Minibinder design against a DUF2384 domain-containing protein

The target is a DUF2384 domain-containing protein from Acidobacteriota.

Target sequence: MVGVSCAKAILGTRRRSAAKRLFFMDLQDNSTSILPSFLWHNVYMNTAMVQIGDWLGLGAPVTEAAVLKIVEARLAPSVVGRLSELGLERAEIDEVVIPSRTLQHRKAKREKLTLEESDRVLRVIRVLSAAEATYGSRERALAWLRRPHARLDGRAPLSLLKTDTGSRIVEEMLVQIDEGFFVE

Starting binder sequence: MSEEERERVKRRLRRMIRIKAAFYKLLAKLEKDVDDPEQKRAFEEAFRSILESMRMAKRMLAEL

Predicted complex (target, then binder):
Amino acid sequence: MVGVSCAKAILGTRRRSAAKRLFFMDLQDNSTSILPSFLWHNVYMNTAMVQIGDWLGLGAPVTEAAVLKIVEARLAPSVVGRLSELGLERAEIDEVVIPSRTLQHRKAKREKLTLEESDRVLRVIRVLSAAEATYGSRERALAWLRRPHARLDGRAPLSLLKTDTGSRIVEEMLVQIDEGFFVE
Amino acid sequence: MSEEERERVKRRLRRMIRIKAAFYKLLAKLEKDVDDPEQKRAFEEAFRSILESMRMAKRMLAEL
Repeated sequence: MVGVSCAKAILGTRRRSAAKRLFFMDLQDNSTSILPSFLWHNVYMNTAMVQIGDWLGLGAPVTEAAVLKIVEARLAPSVVGRLSELGLERAEIDEVVIPSRTLQHRKAKREKLTLEESDRVLRVIRVLSAAEATYGSRERALAWLRRPHARLDGRAPLSLLKTDTGSRIVEEMLVQIDEGFFVE
Repeated sequence: MSEEERERVKRRLRRMIRIKAAFYKLLAKLEKDVDDPEQKRAFEEAFRSILESMRMAKRMLAEL
């Protein structure tokens, strides 16, 4: 970020590569800045924390550029069998990722999953990872994902994973649980 | 930054590291069925990216 005359301007004008270069240039010049060094440190740390939070995927699957490449290359249909080994049931996979008949067709013709189907696989993996990190085991994670919640109109969190919006809601619930704001 | 804000940021960083580690392990299980060279390269890049992001998060955690 260039010219810290206003913190709002820094936060509102960030661009990917250009902002990154300017950010490092400001650090190198910080010793000669008009602003005291502790103010530069606080602005720099707060901005970096926001960027790292976004980049570490606080609810956004596309913040990992290399994971996007996996989706774009598309997955082999046999990968869906790994979801069963992780503990997902056929009905859950049918609902959230790919219907069994479609999967059999892809296997018979040796076709890759579509881009959308591949994205759904990684979405499920991402949410399962968050639930596992929150509850400490896959069994407890799956149990929570299967439990109906009044806040979801009686739906289980796992059923919300068929959409990106639903998965973001589930991820936010897991954050709240981990931070102690969510009591059930 | 207040002490409460600092501790909240630390908790979020620790959680993100745990999630990234779990995601890495699950992704590695999917890789077992990957035989396409382009797909293998994408997985390798993802693993490296995940590890780098965890390293960056650990560095920031140490600075707080």

All structures and binding effects described here come from computation, not from measurement.

In the first trial, the binder with Ile50Pro is predicted to fall far short of the parent, meaning the best design so far. Position 50 lies in the binder's second helix and makes no steady contact with the target as either residue. Proline lacks the backbone NH that a helix needs, so the damage probably starts in the binder's own fold. The pose shifts, and the binder's Phe23 loses both its packing and its backbone hydrogen bond with the target's Ser129.

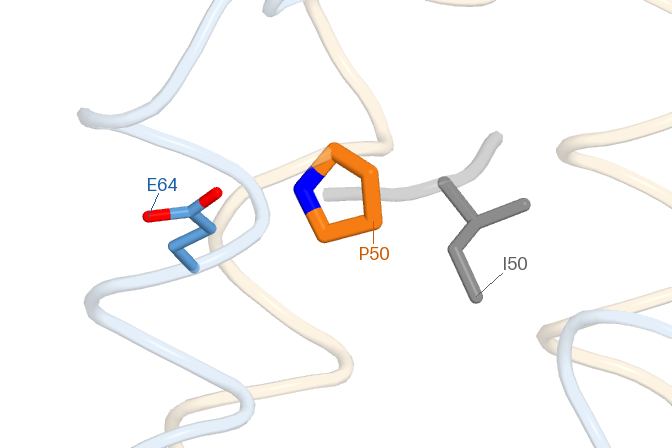
Ile50Pro near the target's Glu64, with the old side chain in gray, the new one in orange and target residues in blue. Only one of the repeated predictions is pictured each time, with dashes for its possible hydrogen bonds; the text follows the consensus of the predictions, so the two can differ.

The predicted affinity of the Leu30Arg/Asp33Asn variant comes out far behind the parent's. In the parent's first helix, Leu30 rests against the target's Val79 and Ile125, while Asp33 touches the target's Ser78 and forms a salt bridge with its Arg82. The variant cannot be placed on the target with confidence. Putting a charge on a hydrophobic patch and removing an ion pair are both plausible causes, and this trial cannot separate them.

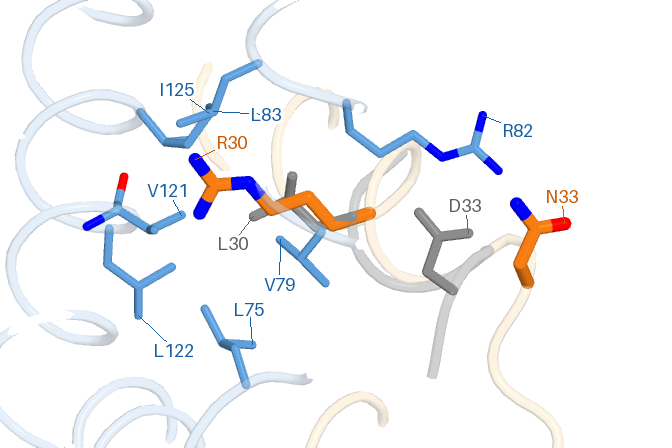
Leu30Arg and Asp33Asn laid onto the parent's pose, with target residues including Val79, Arg82 and Ile125.

When Phe43Pro is introduced into the parent, predicted binding declines sharply. The phenylalanine, in the second helix, lies against the target's Ile70 and Leu75, whereas proline only grazes Ile70. The binder shifts and gives up other contacts, including the hydrogen bond from its Gln39 to the backbone of the target's Ile70. Lost hydrophobic surface and a distorted helix probably both contribute.

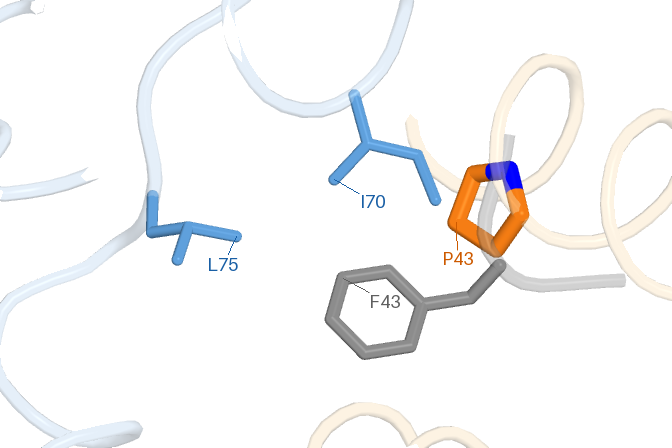
Phe43Pro with the target's Ile70 and Leu75.

The computed effect of Asp33Phe with Met60Phe on binding is negative. Phe33 still leans on the target's Arg82, but the salt bridge and the contact with the target's Ser78 are gone. Late in the second helix, Phe60 reaches the target's Met49, where Met60 has no steady partner. The lost polar interaction may outweigh this added packing, although neither mutation is tested alone.

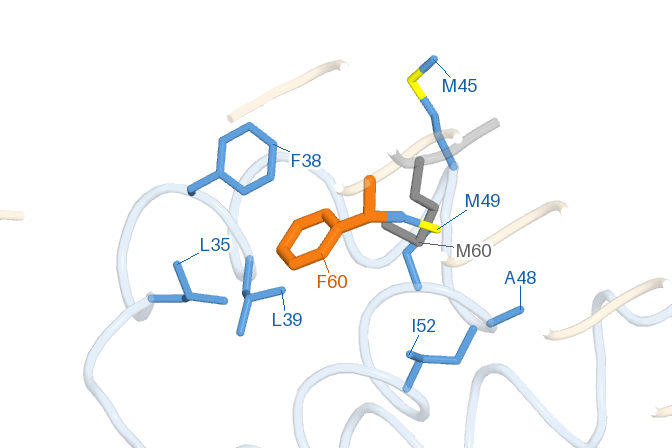
Met60Phe among target residues including Phe38, Met45, Met49 and Ile52.

The predicted affinity conferred by Ala42Ile roughly equals that of the parent. Both side chains sit against the target's Lys69 and Ile70 from the second helix, so the extra bulk finds no new partner. The pose moves, breaking the salt bridge between the binder's Asp36 and the target's Lys112, as well as the hydrogen bond from the binder's Gln39 to the target's Ile70. The site appears to have room for a larger hydrophobic residue, but the parent is kept.

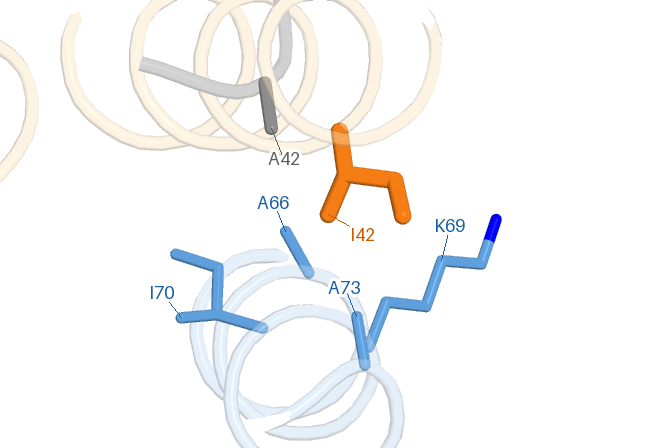
Ala42Ile with the target's Ala66, Lys69, Ile70 and Ala73.

The Asp36Asn/Ser53Trp variant may well bind the target about as tightly as the parent. In the loop between the helices, neutral Asn36 only brushes the target's Lys112, with which Asp36 forms a salt bridge. In the second helix, Trp53 reaches the target's Gly59, whereas Ser53 has no lasting contact. Either both changes matter little or they offset each other, and neither is kept.

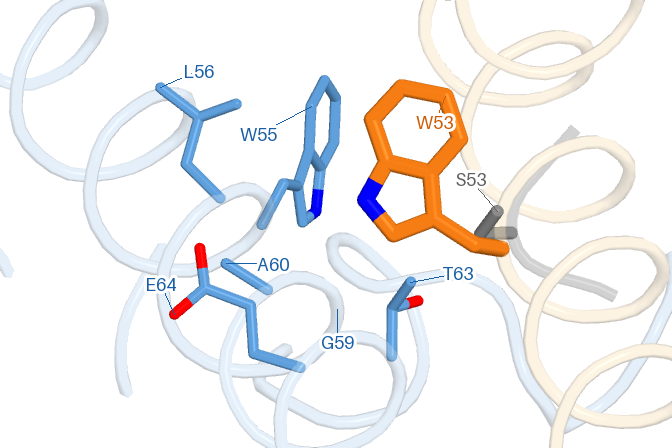
Ser53Trp near target residues including Trp55, Leu56 and Gly59.

The binder with Leu26Pro is predicted to underperform the parent. From the first helix, Leu26 contacts the target's Leu86, Ile125 and Leu128, and proline retains the first two. As the pose shifts, the backbone hydrogen bond to the target's Ser129 passes from the binder's Phe23 to its Ala22. With most of the packing preserved, strain from a proline within the helix is a likely explanation.

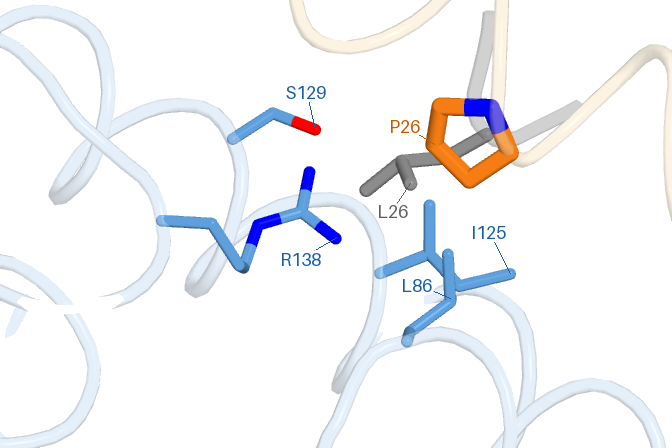
Leu26Pro with the target's Leu86, Ile125, Ser129 and Arg138, the old binder laid onto the new pose.

Set against the parent, the modelled affinity of the Arg18Gln variant comes out about even. Arg18, in the first helix, forms a salt bridge with the target's Asp178, and both packs against and hydrogen-bonds to the backbone of the target's Ala133. Glutamine keeps only a faint contact with Ala133. The contacts do not explain why so large a loss costs so little, though polar interactions exposed to water often add little net energy. Arg18 stays.

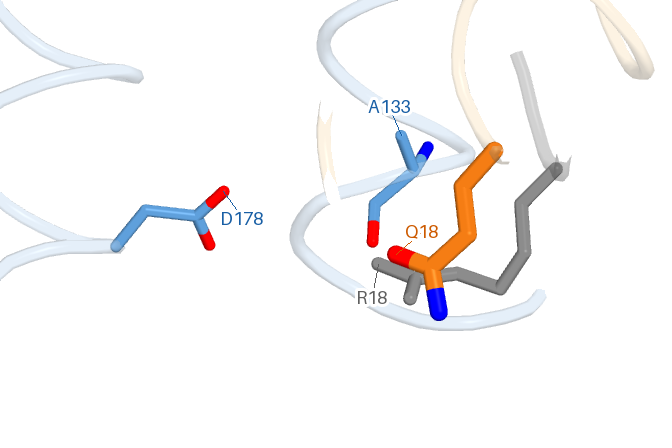
Arg18Gln with the target's Ala133 and Asp178.

When Leu26Ala is introduced into the parent, predicted binding improves. Like proline, alanine keeps the contacts with the target's Leu86 and Ile125 and drops the one with its Leu128, but alanine suits a helix well. In the shifted pose, the binder's Leu27 gains the target's Ile125 and the binder's Asp33 gains the target's Val79. The binder's Leu30 loosens from that same Ile125, and the loop's salt bridge is lost. A small side chain may let the first helix seat more comfortably, provided its backbone stays regular. This variant becomes the parent.

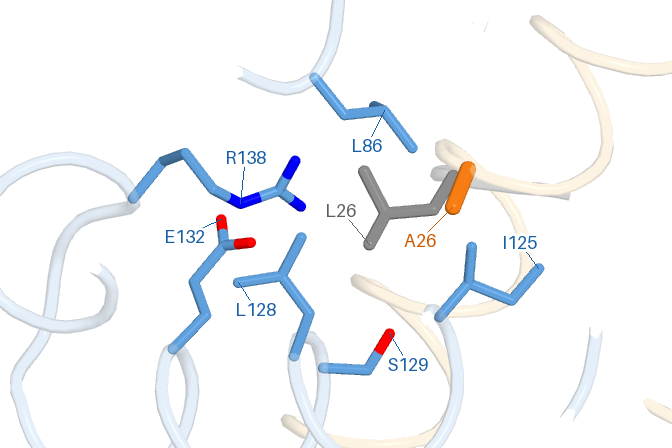
Leu26Ala among target residues including Leu86, Ile125 and Leu128.

The predicted effect of Asp33Met on binding is negative. Methionine touches the same target residues as aspartate, namely Ser78, Val79 and Arg82, but cannot form the salt bridge with Arg82. Together with the earlier phenylalanine variant, this suggests that packing alone does not replace a polar partner for that arginine.

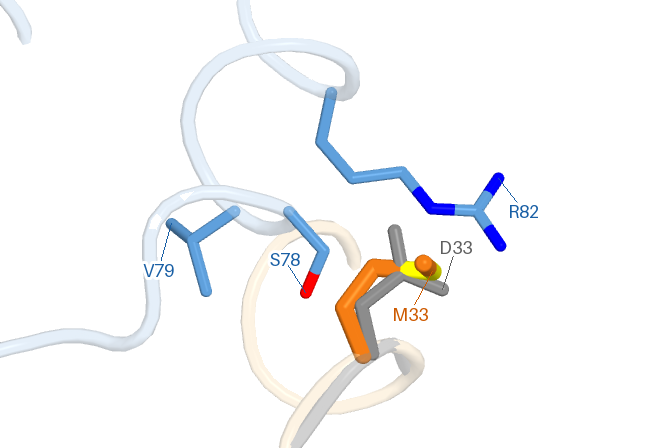
Asp33Met with the target's Ser78, Val79 and Arg82, the old binder laid onto the new pose.

The computed affinity conferred by Leu30Tyr with Gln39Arg trails that of the parent by a wide margin. In the parent, Leu30 contacts the target's Val79, and Gln39, early in the second helix, hydrogen-bonds to the backbone of the target's Arg74. No reliable pose emerges for the variant. Tyrosine may be too bulky for its site, or the new arginine may be repelled by the target's basic residues nearby, and the blame cannot be assigned to either.

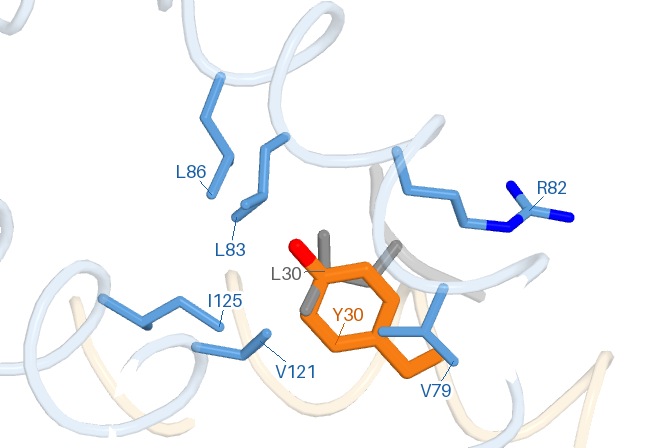
Leu30Tyr among target residues including Val79, Leu83, Val121 and Ile125.

The Asp33Ser/Ala42Leu variant is expected to bind the target more tightly than the parent. Ser33 replaces the salt bridge to the target's Arg82 with a hydrogen bond. It also makes hydrogen bonds with the target's Ser78 and stays packed against that residue and Val79. Leu42 touches the target's Lys69 and Ile70, as alanine does. A negative charge at 33 thus appears unnecessary when a small polar residue can supply hydrogen bonds. The neutral result for isoleucine at 42 hints that serine matters more, but leucine may fit differently and neither mutation is isolated. Both are carried into the new parent.

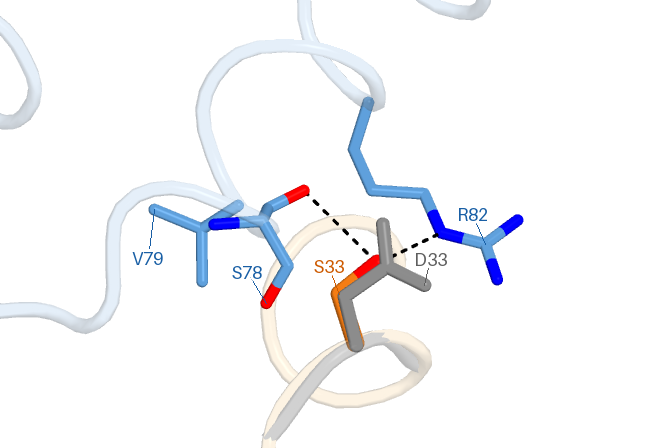
Asp33Ser with the target's Ser78, Val79 and Arg82, the old binder laid onto the new pose.

The binder with Ile17Val and Arg55Gln is predicted to roughly match the parent. Position 17 in the first helix and position 55 in the second have no steady target contacts before or after, which fits the lack of effect. Neither mutation is kept.

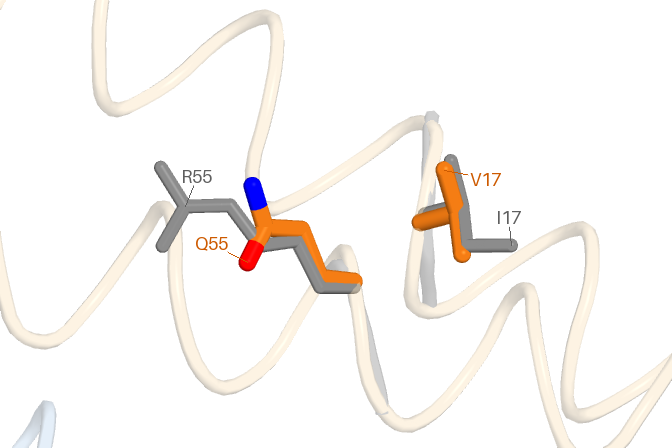
Ile17Val and Arg55Gln, with the old binder laid onto the new pose and no target residue close enough to be drawn.

The predicted affinity of the Ile19Ala variant comes out about level with the parent's. From the first helix, Ile19 covers the target's Ser129, Ala130 and Ala133, which alanine only skims. The pose adjusts, letting the binder's Arg15 hydrogen-bond to the backbone of the target's Ala130 and the binder's Lys29 touch the target's Glu85. These gains may offset the lost packing. Ile19 stays.

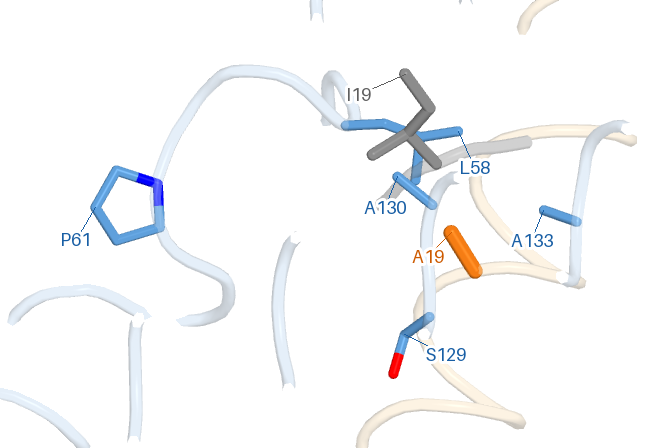
Ile19Ala near target residues including Ser129, Ala130 and Ala133.

When Leu30Ala is introduced into the parent, modelled binding declines steeply. Leu30 makes only light contact with the target's Val79, Arg82, Leu83, Val121 and Ile125, and alanine retains just a trace with the first two. The pose shifts, and the binder's Ala26 comes away from the target's Ile125. Leucine probably fills a mostly hydrophobic hollow and matters more than its loose contacts suggest. That reading also fits the arginine and tyrosine variants, although each carries a second mutation.

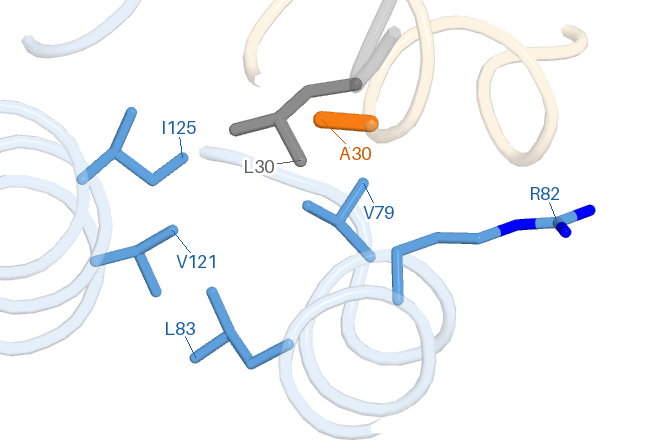
Leu30Ala with the target's Val79, Arg82, Leu83, Val121 and Ile125.

The best design overall carries Leu26Ala, Asp33Ser and Ala42Leu. It is predicted to bind far better than the starting binder, and its interface is modelled with confidence.

Final binder sequence: MSEEERERVKRRLRRMIRIKAAFYKALAKLEKSVDDPEQKRLFEEAFRSILESMRMAKRMLAEL

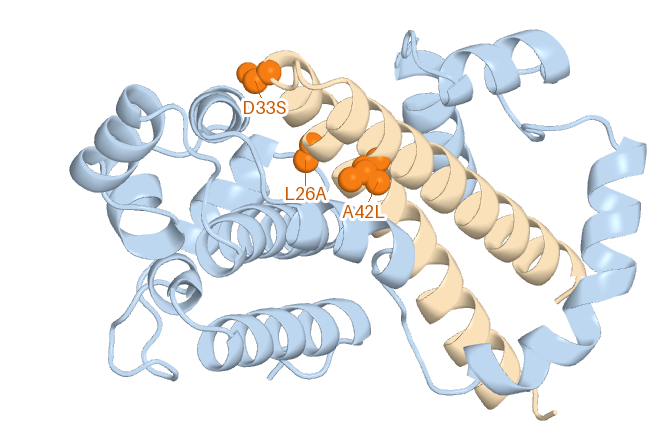
The whole final complex, with the target in pale blue, the binder in pale orange and the side chains that differ from the start as orange spheres.

For this target, the predictions favor two regular helices presenting well-fitted hydrophobic side chains. Binder position 30 does best with leucine, facing the hollow around the target's Val79 and Ile125, while position 26 prefers a small helix former such as alanine. The binder's Phe43 is worth keeping against the target's Ile70 and Leu75, although only proline is tried there. Position 33 favors a short polar side chain that engages the target's Ser78 and Arg82, with serine doing best in combination with Leu42. The binder's Phe23 also packs broadly against the target, but is never mutated.

Binder positions 17, 18, 19, 36, 42, 53 and 55 appear to tolerate the changes tried. The predictions argue against proline within either helix, even away from the interface, against large nonpolar residues at 33, and against shrinking Leu30 or, less certainly, making it charged or bulkier.